User: The target is a flavin reductase like domain-containing protein from Actinomycetes, and the binder is a 63-residue minibinder.

Target sequence: MREFVRAISCAATPVTIVTTQVGDTPWGQTVSAVSRVSDEPAMLGVCINRRSPLNAAITTAGSFNVSLLGPEHGSAADSFAGRQHLGRPAFTFLDHEWRAGTNGLPIFGAGVAAFECDVHTVVDAGSHQLYLGAVRHVAHTDAEPLLHLRGNYRTLAAHAADTRSKGRPA

Starting design: MSEEERKIMEEKKKEFLELIEKNPDLKKYKKFLEALDLEQFLMVFKKMKNQGKLSKELIEVIE

Predicted structure:
């Protein structure tokens, strides 16, 4: 068990907040387990710890959004992971950070990308529920993503694309 | 929490849900609340209380 967690933690992952809404109440959870699943039809996958109330909320709503966070959004990521930050309560939607997507569900307004999804399939996967989402609407920017690696938030180097030589390879 | 405390709290959750069903503004949350295990339910209950969504009667069932 611990060896698996250490090994899989070597894989850098995007930091997202998965959201939905029941009645007038939004729900959200920070999620790093997000994957491209299909291009046609457009589908993604998210894994949500089964102890999160977000599972019941998504099942009730039938839809969810995925907001990719950028480097400046660590405090939001901490909040929706259940950690209190100075001046920022856990699991708290701050009005200036969120807008309604086309589906009426929350989108992180300054995020890198957003995906509005209908639930396609839900698979029980041990400690997590795996959701396949049929992607109905997307938005994106040129901003760099926030990453999670070995339990820490990380950012890309400014010159990641420029580290390759422009000269003749050997 | 002891087995006895857990049983008591499960009964309180059931009573809470019965009152939710009778409240036109809150009954839309019944399916969601019913699907939660006890620990999740208490966490969501606290959030709804702090948001001012629960009547005094509903709060007193749990507390």
């Amino acid at each position: 068990m611990r060896e698996f967690v250490r090994a899989i933690s070597c894989a850098a992952t995007p930091v997202t907040i998965v959201t939905t809404q029941v009645g007038d109440t939004p729900w959200g959870q920070t999620v790093s387990a997000v994957s491209r699943v299909s291009d046609e039809p457009a589908m993604l996958g998210v894994c949500i710890n089964r102890r999160s109330p977000l599972n019941a909320a998504i099942t009730t709503a039938g839809s969810f959004n995925v907001s990719l966070l950028g480097p400046e959004h660590g405090s939001a990521a901490d909040s929706f992971a259940g950690r209190q930050h100075l001046g920022r309560p856990a699991f708290t939607f701050l009005d200036h950070e969120w807008r309604a997507g086309t589906n009426g569900l929350p989108i992180f307004g300054a995020g890198v990308a957003a995906f509005e999804c209908d639930v396609h399939t839900v698979v029980d996967a041990g400690s997590h529920q795996l959701y396949l989402g049929a992607v109905r609407h997307v938005a994106h920017t040129d901003a760099e993503p926030l990453l999670h690696l070995r339990g820490n938030y990380r950012t890309l180097a400014a010159h990641a694309a420029d580290t390759r030589s422009k000269g003749r390879p050997a | 929490m002891s087995e006895e405390e857990r049983k008591i709290m499960e009964e309180k959750k059931k009573e809470f849900l019965e009152l939710i069903e009778k409240n036109p503004d809150l009954k839309k949350y019944k399916k969601f609340l019913e699907a939660l295990d006890l620990e999740q339910f208490l966490m969501v209950f606290k959030k709804m209380k702090n948001q001012g969504k629960l009547s005094k009667e509903l709060i007193e069932v749990i507390e």

How does the design sit on the target?

Reply: It uses its second and third helices and the loop between them. From helix 2, Lys28 forms a salt bridge with target Asp24, Tyr29 lies against target Val22 and hydrogen-bonds to Thr25, and Phe32 covers a nonpolar patch of target Val22, Trp27, Ala56 and Ala57. Binder Leu36, Met43 and Val44 gather around target Pro53, while Val44 and Lys47 touch target Trp27. Binder Glu39 pairs with target Arg51, and Gln40 hydrogen-bonds to the backbone of target Arg50.

All structures and binding effects here are computed, and only experiments could confirm them.

User: What does Leu36Val + Met43Leu do to the binder?

Reply: Predicted binding is reduced. Both original side chains touch target Pro53, and Leu36 also reaches target Ala56. Shorter or differently branched replacements may fit less closely, but the variant's position is too uncertain to tell.

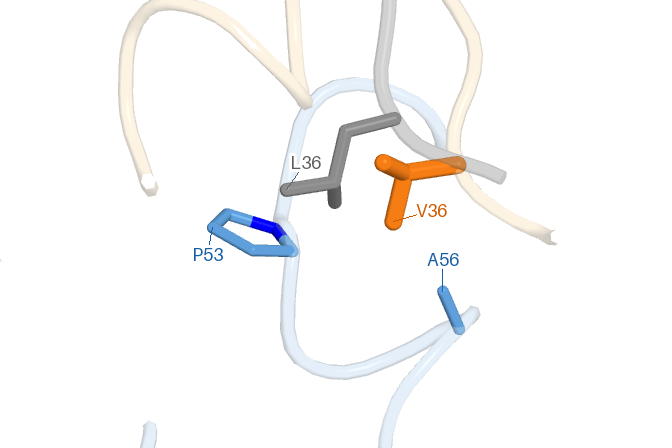
Leu36Val beside target Pro53 and Ala56, with the old side chain gray, the new one orange and target residues blue. Only one of the repeated predictions is pictured each time, with dashes for its possible hydrogen bonds; some don't hold up in repeat predictions, and the text doesn't count them.

User: And Tyr29Ile + Phe32Asp?

Reply: The pair is disfavored by the calculation. No reliable complex emerges, but isoleucine lacks the hydroxyl that tyrosine offers target Thr25, and aspartate would bring a charge to the nonpolar patch under Phe32. Either could be costly.

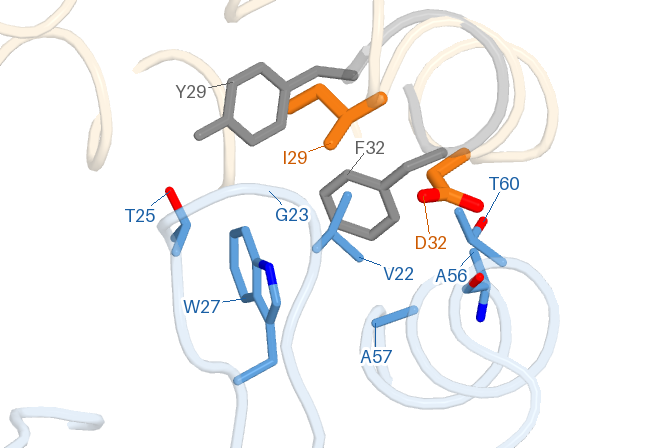
Tyr29Ile + Phe32Asp laid onto the earlier pose, near target Val22, Thr25, Trp27 and Ala56.

User: How about Met43Glu + Val44Ile?

Reply: This variant is predicted to bind worse. Its contacts are unresolved, though glutamate seems a poor partner for the ring of target Pro53, and isoleucine adds bulk where valine meets target Trp27 and Pro53.

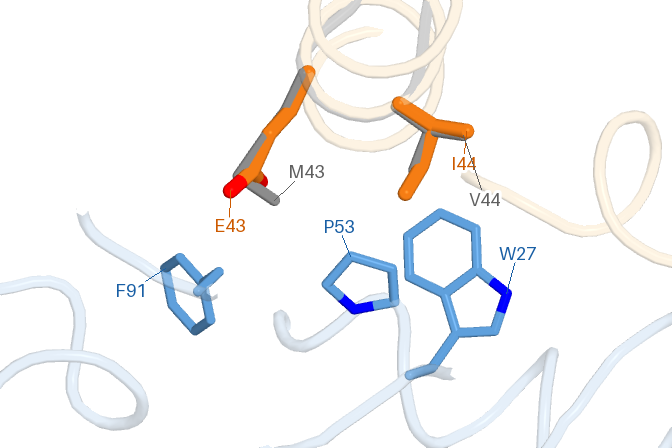
Met43Glu + Val44Ile laid onto the earlier pose, with target Trp27, Pro53 and Phe91.

User: What follows from Phe32Ser + Met43Phe?

Reply: A predicted loss. The model cannot place this binder dependably. Small, polar serine would presumably uncover the target patch around Val22 and Trp27, and a new ring near target Pro53 does not rescue the pair.

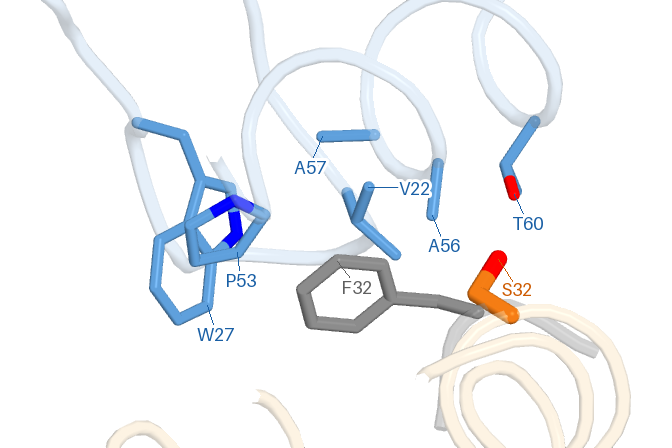
Phe32Ser superimposed on the earlier pose, with target Val22, Trp27, Ala56 and Ala57.

User: What about Val44Ser + Asn50Phe?

Reply: Predicted affinity is lower. In helix 3, Val44 spans target Trp27 and Pro53, whereas Asn50 has no lasting partner on the target. Losing valine's nonpolar surface is a plausible cause, though there is no trustworthy arrangement to confirm it.

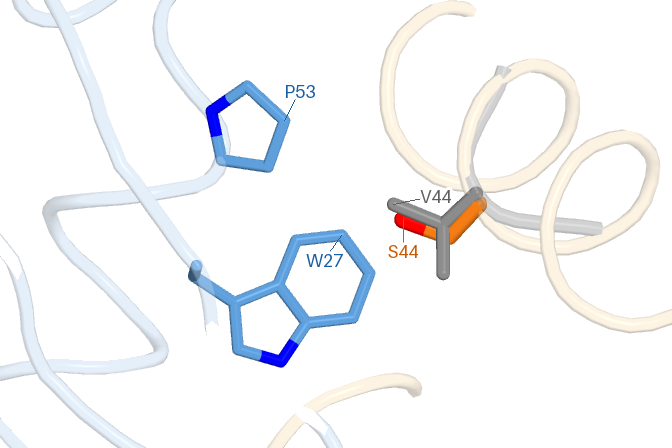
Val44Ser superimposed on the earlier pose, beside target Trp27 and Pro53.

User: How does Tyr29Phe + Phe32Tyr fare?

Reply: It is predicted to bind worse. Both rings remain, but a hydroxyl leaves the position that hydrogen-bonds to target Thr25 and appears at the one facing the nonpolar patch. That may mismatch both sites, although the binding geometry is uncertain.

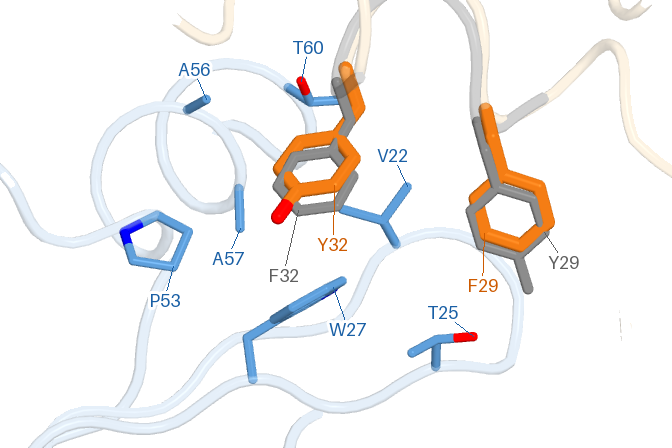
Tyr29Phe + Phe32Tyr with target Val22, Thr25, Trp27 and Ala57.

User: And Leu36Val + Gln40Trp?

Reply: The calculation disfavors it. The new contacts are unclear, but valine has less reach toward target Pro53 and Ala56, and tryptophan may not reproduce glutamine's bond to the target Arg50 backbone. The starting design remains the best design so far.

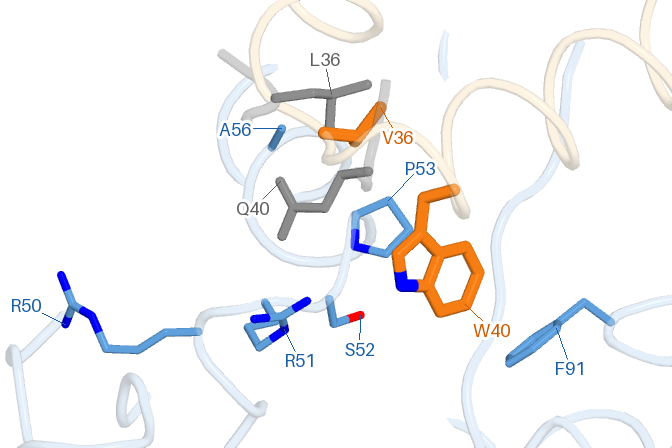
Leu36Val + Gln40Trp near target Arg50, Arg51, Pro53 and Ala56.

User: What happens with Leu26Gln + Lys47Arg?

Reply: Predicted binding is greatly improved. Binder position 26, in a loop, makes no stable target contact before or after. Where Lys47 touches target Trp27, Arg47 rests against target Phe91, and binder Met48 now meets Trp27. Arginine's flat, charged end suits aromatic rings, which may explain the gain, but the step does not separate the replacements. Both are carried forward.

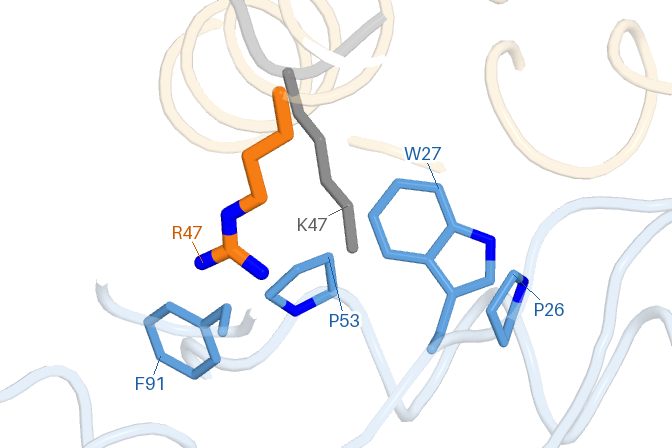
Lys47Arg with target Pro26, Trp27, Pro53 and Phe91.

User: On that design, what does Leu36Ser + Gln40Tyr do?

Reply: Predicted affinity is much lower. The step removes the leucine on target Pro53 and Ala56, along with a glutamine now bonded to the backbone of target Arg50 and Arg51. Both losses could matter, but the variant settles into no credible position.

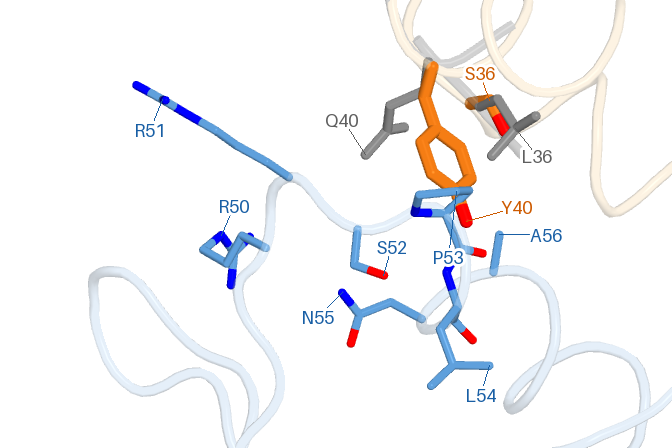
Leu36Ser + Gln40Tyr laid onto the earlier pose, near target Arg50, Arg51, Pro53 and Ala56.

User: What about Lys31Val + Arg47Tyr?

Reply: It brings a large predicted loss. Binder position 31 only grazes target Thr60 either way. Tyr47 keeps target Phe91, adds Trp27 and bonds to the Pro26 backbone, and binder Met43 also reaches Phe91. However, binder Phe32 and Met48 both lose target Trp27, so the new contacts may displace more useful ones.

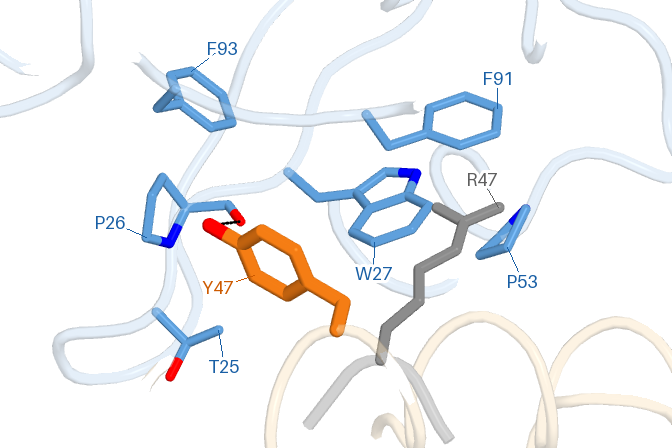
Arg47Tyr with target Pro26, Trp27 and Phe91.

User: And Lys28Ser + Arg47Gly?

Reply: Predicted binding is sharply reduced. Serine gives up the salt bridge to target Asp24, and glycine has no side chain to lay against target Phe91. Binder Gln40 and Met43 pick up contacts while Phe32 and Leu36 shed some, apparently without making up for the two long, positive side chains.

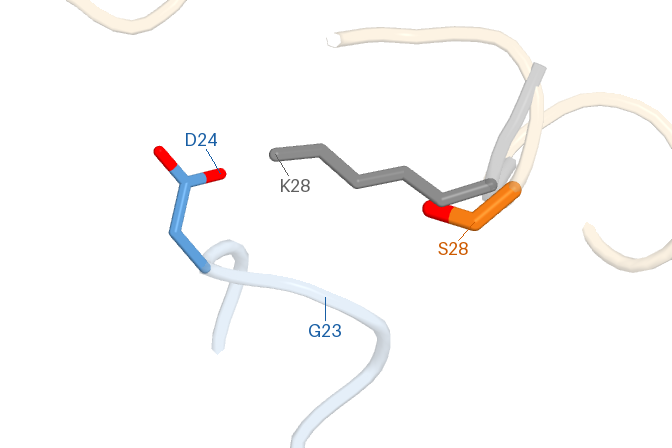
Lys28Ser beside target Gly23 and Asp24.

User: How does Lys30Tyr + Gln51Met fare?

Reply: It is predicted to bind far better. Binder position 30, in helix 2, has no consistent target contact in either form. In helix 3, Gln51 only brushes target Thr25, whereas Met51 settles against it, and binder Arg47 now touches target Trp27 as well as Phe91. Flexible, nonpolar methionine may extend the packed surface, though Tyr30 could contribute indirectly. Both join the best design so far.

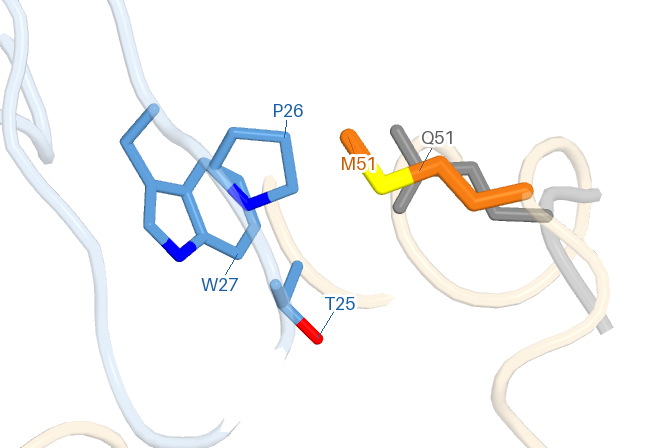
Gln51Met beside target Thr25, Pro26 and Trp27.

User: From there, what does Val44Ile + Arg47Tyr do?

Reply: It is strongly disfavored by the calculation. Ile44 keeps valine's partners, target Trp27 and Pro53. Tyr47 reaches target Thr25 and the Pro26 backbone but leaves Phe91. Binder Phe32 and Met48 again lose target Trp27, and Met51 loses target Thr25, suggesting that tyrosine competes with its neighbors.

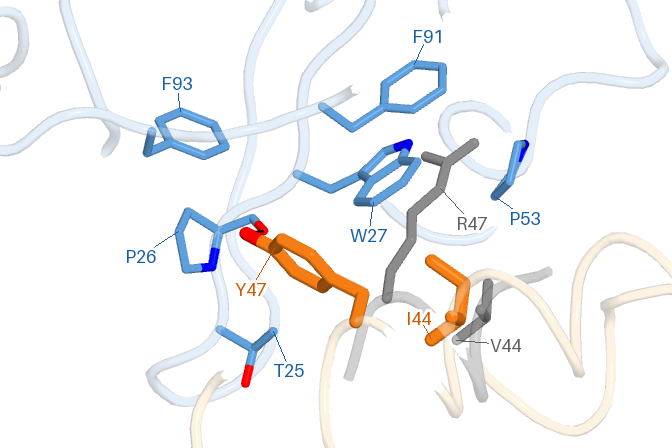
Val44Ile + Arg47Tyr with target Thr25, Pro26, Trp27, Pro53 and Phe91.

User: What about Lys12Arg + Glu34Gln?

Reply: Predicted binding is essentially unchanged. These positions, in helices 1 and 2, hold no steady contact with the target before or after, which fits the result. Neither replacement is kept.

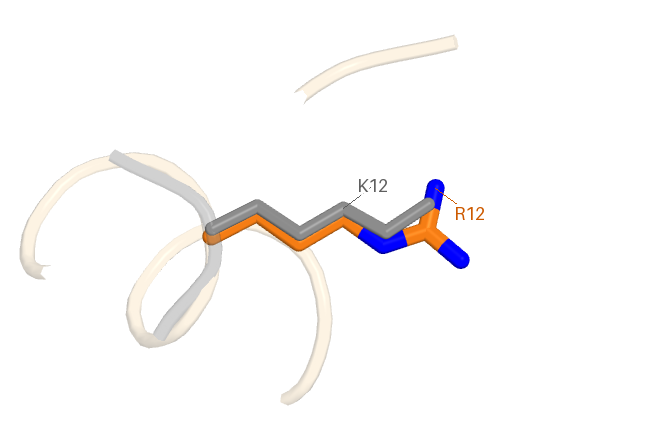
Lys12Arg, with no target residue close enough to draw.

User: And Leu19Ile + Lys46Glu?

Reply: Predicted affinity stays about the same. Neither position 19 in helix 1 nor position 46 in helix 3 engages the target, which may be why even a charge reversal is tolerated. The best design so far stands.

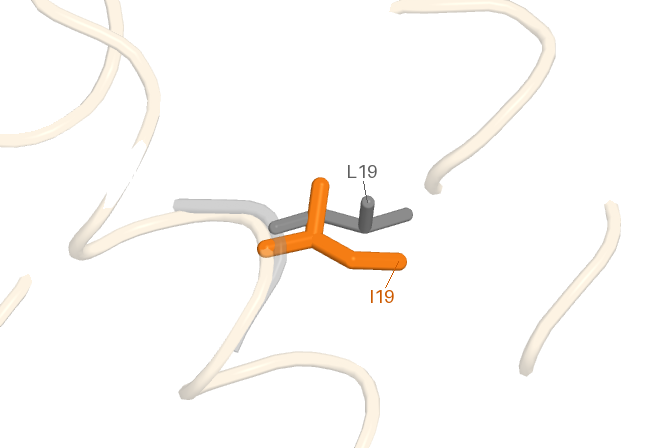
Leu19Ile, with no target residue near enough to show.

User: What follows from Lys31Gln + Met48Leu?

Reply: Predicted binding is reduced. Gln31 touches target Thr60 as lysine does, and Leu48 touches target Trp27 as methionine does, so the contacts do not explain the loss.

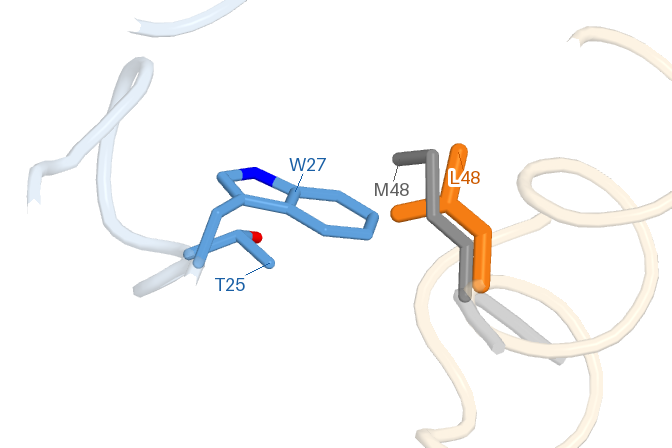
Met48Leu beside target Thr25 and Trp27.

User: How about Tyr29Gln + Leu36Tyr?

Reply: This variant is predicted to bind much worse. Gln29 hydrogen-bonds to target Asp24 and touches Gly23, but gives up tyrosine's hold on Val22 and Thr25. Tyr36 gains target Ala56 and a bond to the Pro53 backbone, while binder Phe32 loses Ala56 and binder Lys28 loses Gly23. The new bonds seem a poor trade for the packing of helix 2.

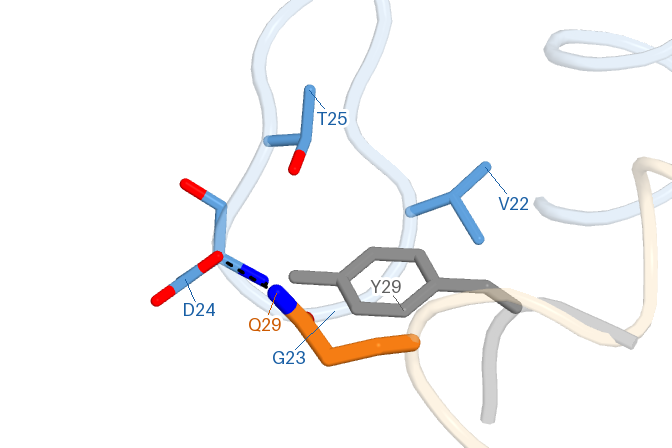
Tyr29Gln with target Val22, Gly23, Asp24 and Thr25.

User: And Lys31Thr + Arg47His?

Reply: Predicted affinity is far lower. Thr31 scarcely reaches target Thr60, which lysine lies against. His47 keeps target Trp27, bonds to the Pro26 backbone and exchanges Phe91 for Phe93, while binder Met51 slips from target Thr25 to Pro26. Either replacement could be responsible.

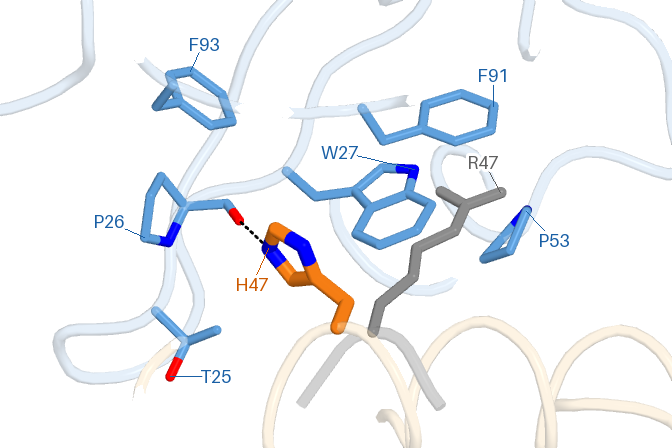
Arg47His with target Thr25, Pro26, Trp27, Phe91 and Phe93.

User: Which design is best overall?

Reply: The one carrying Leu26Gln + Lys30Tyr + Lys47Arg + Gln51Met. It is predicted to bind far better than the start, and its interface is modelled with confidence.

Final design: MSEEERKIMEEKKKEFLELIEKNPDQKKYYKFLEALDLEQFLMVFKRMKNMGKLSKELIEVIE

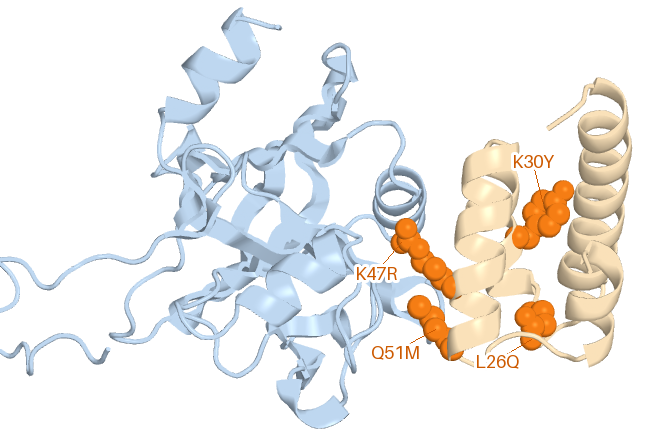
The whole final complex, with the target pale blue, the binder pale orange and side chains that differ from the start as orange spheres.

User: What does this target want from a binder?

Reply: The predictions favor a nonpolar center with polar contacts around it, though paired replacements leave each position's role an inference. At the center, binder Phe32 covers the target patch of Val22, Trp27, Ala56, Ala57 and Thr60. Binder Leu36, Met43 and Val44 enclose target Pro53, and Val44 and Met48 lie against target Trp27.

Around that, they favor arginine at binder position 47, against target Trp27 and Phe91, and methionine at 51, against target Thr25. Binder Tyr29 supplies both a ring and hydrogen bonds to target Asp24 and Thr25, and Gln40 offers an amide to the target backbone at Arg50 and Arg51. Binder lysines line the edge: Lys28 at target Gly23, Lys31 at Thr60, and Lys53 in a salt bridge with Asp24.

The calculation disfavors variants with small polar or charged residues in the center, aromatic residues at binder position 40, exchanged rings at 29 and 32, or tyrosine, histidine or glycine at 47. It also gives reason to avoid a new hydrogen bond that costs neighboring side chains their packing.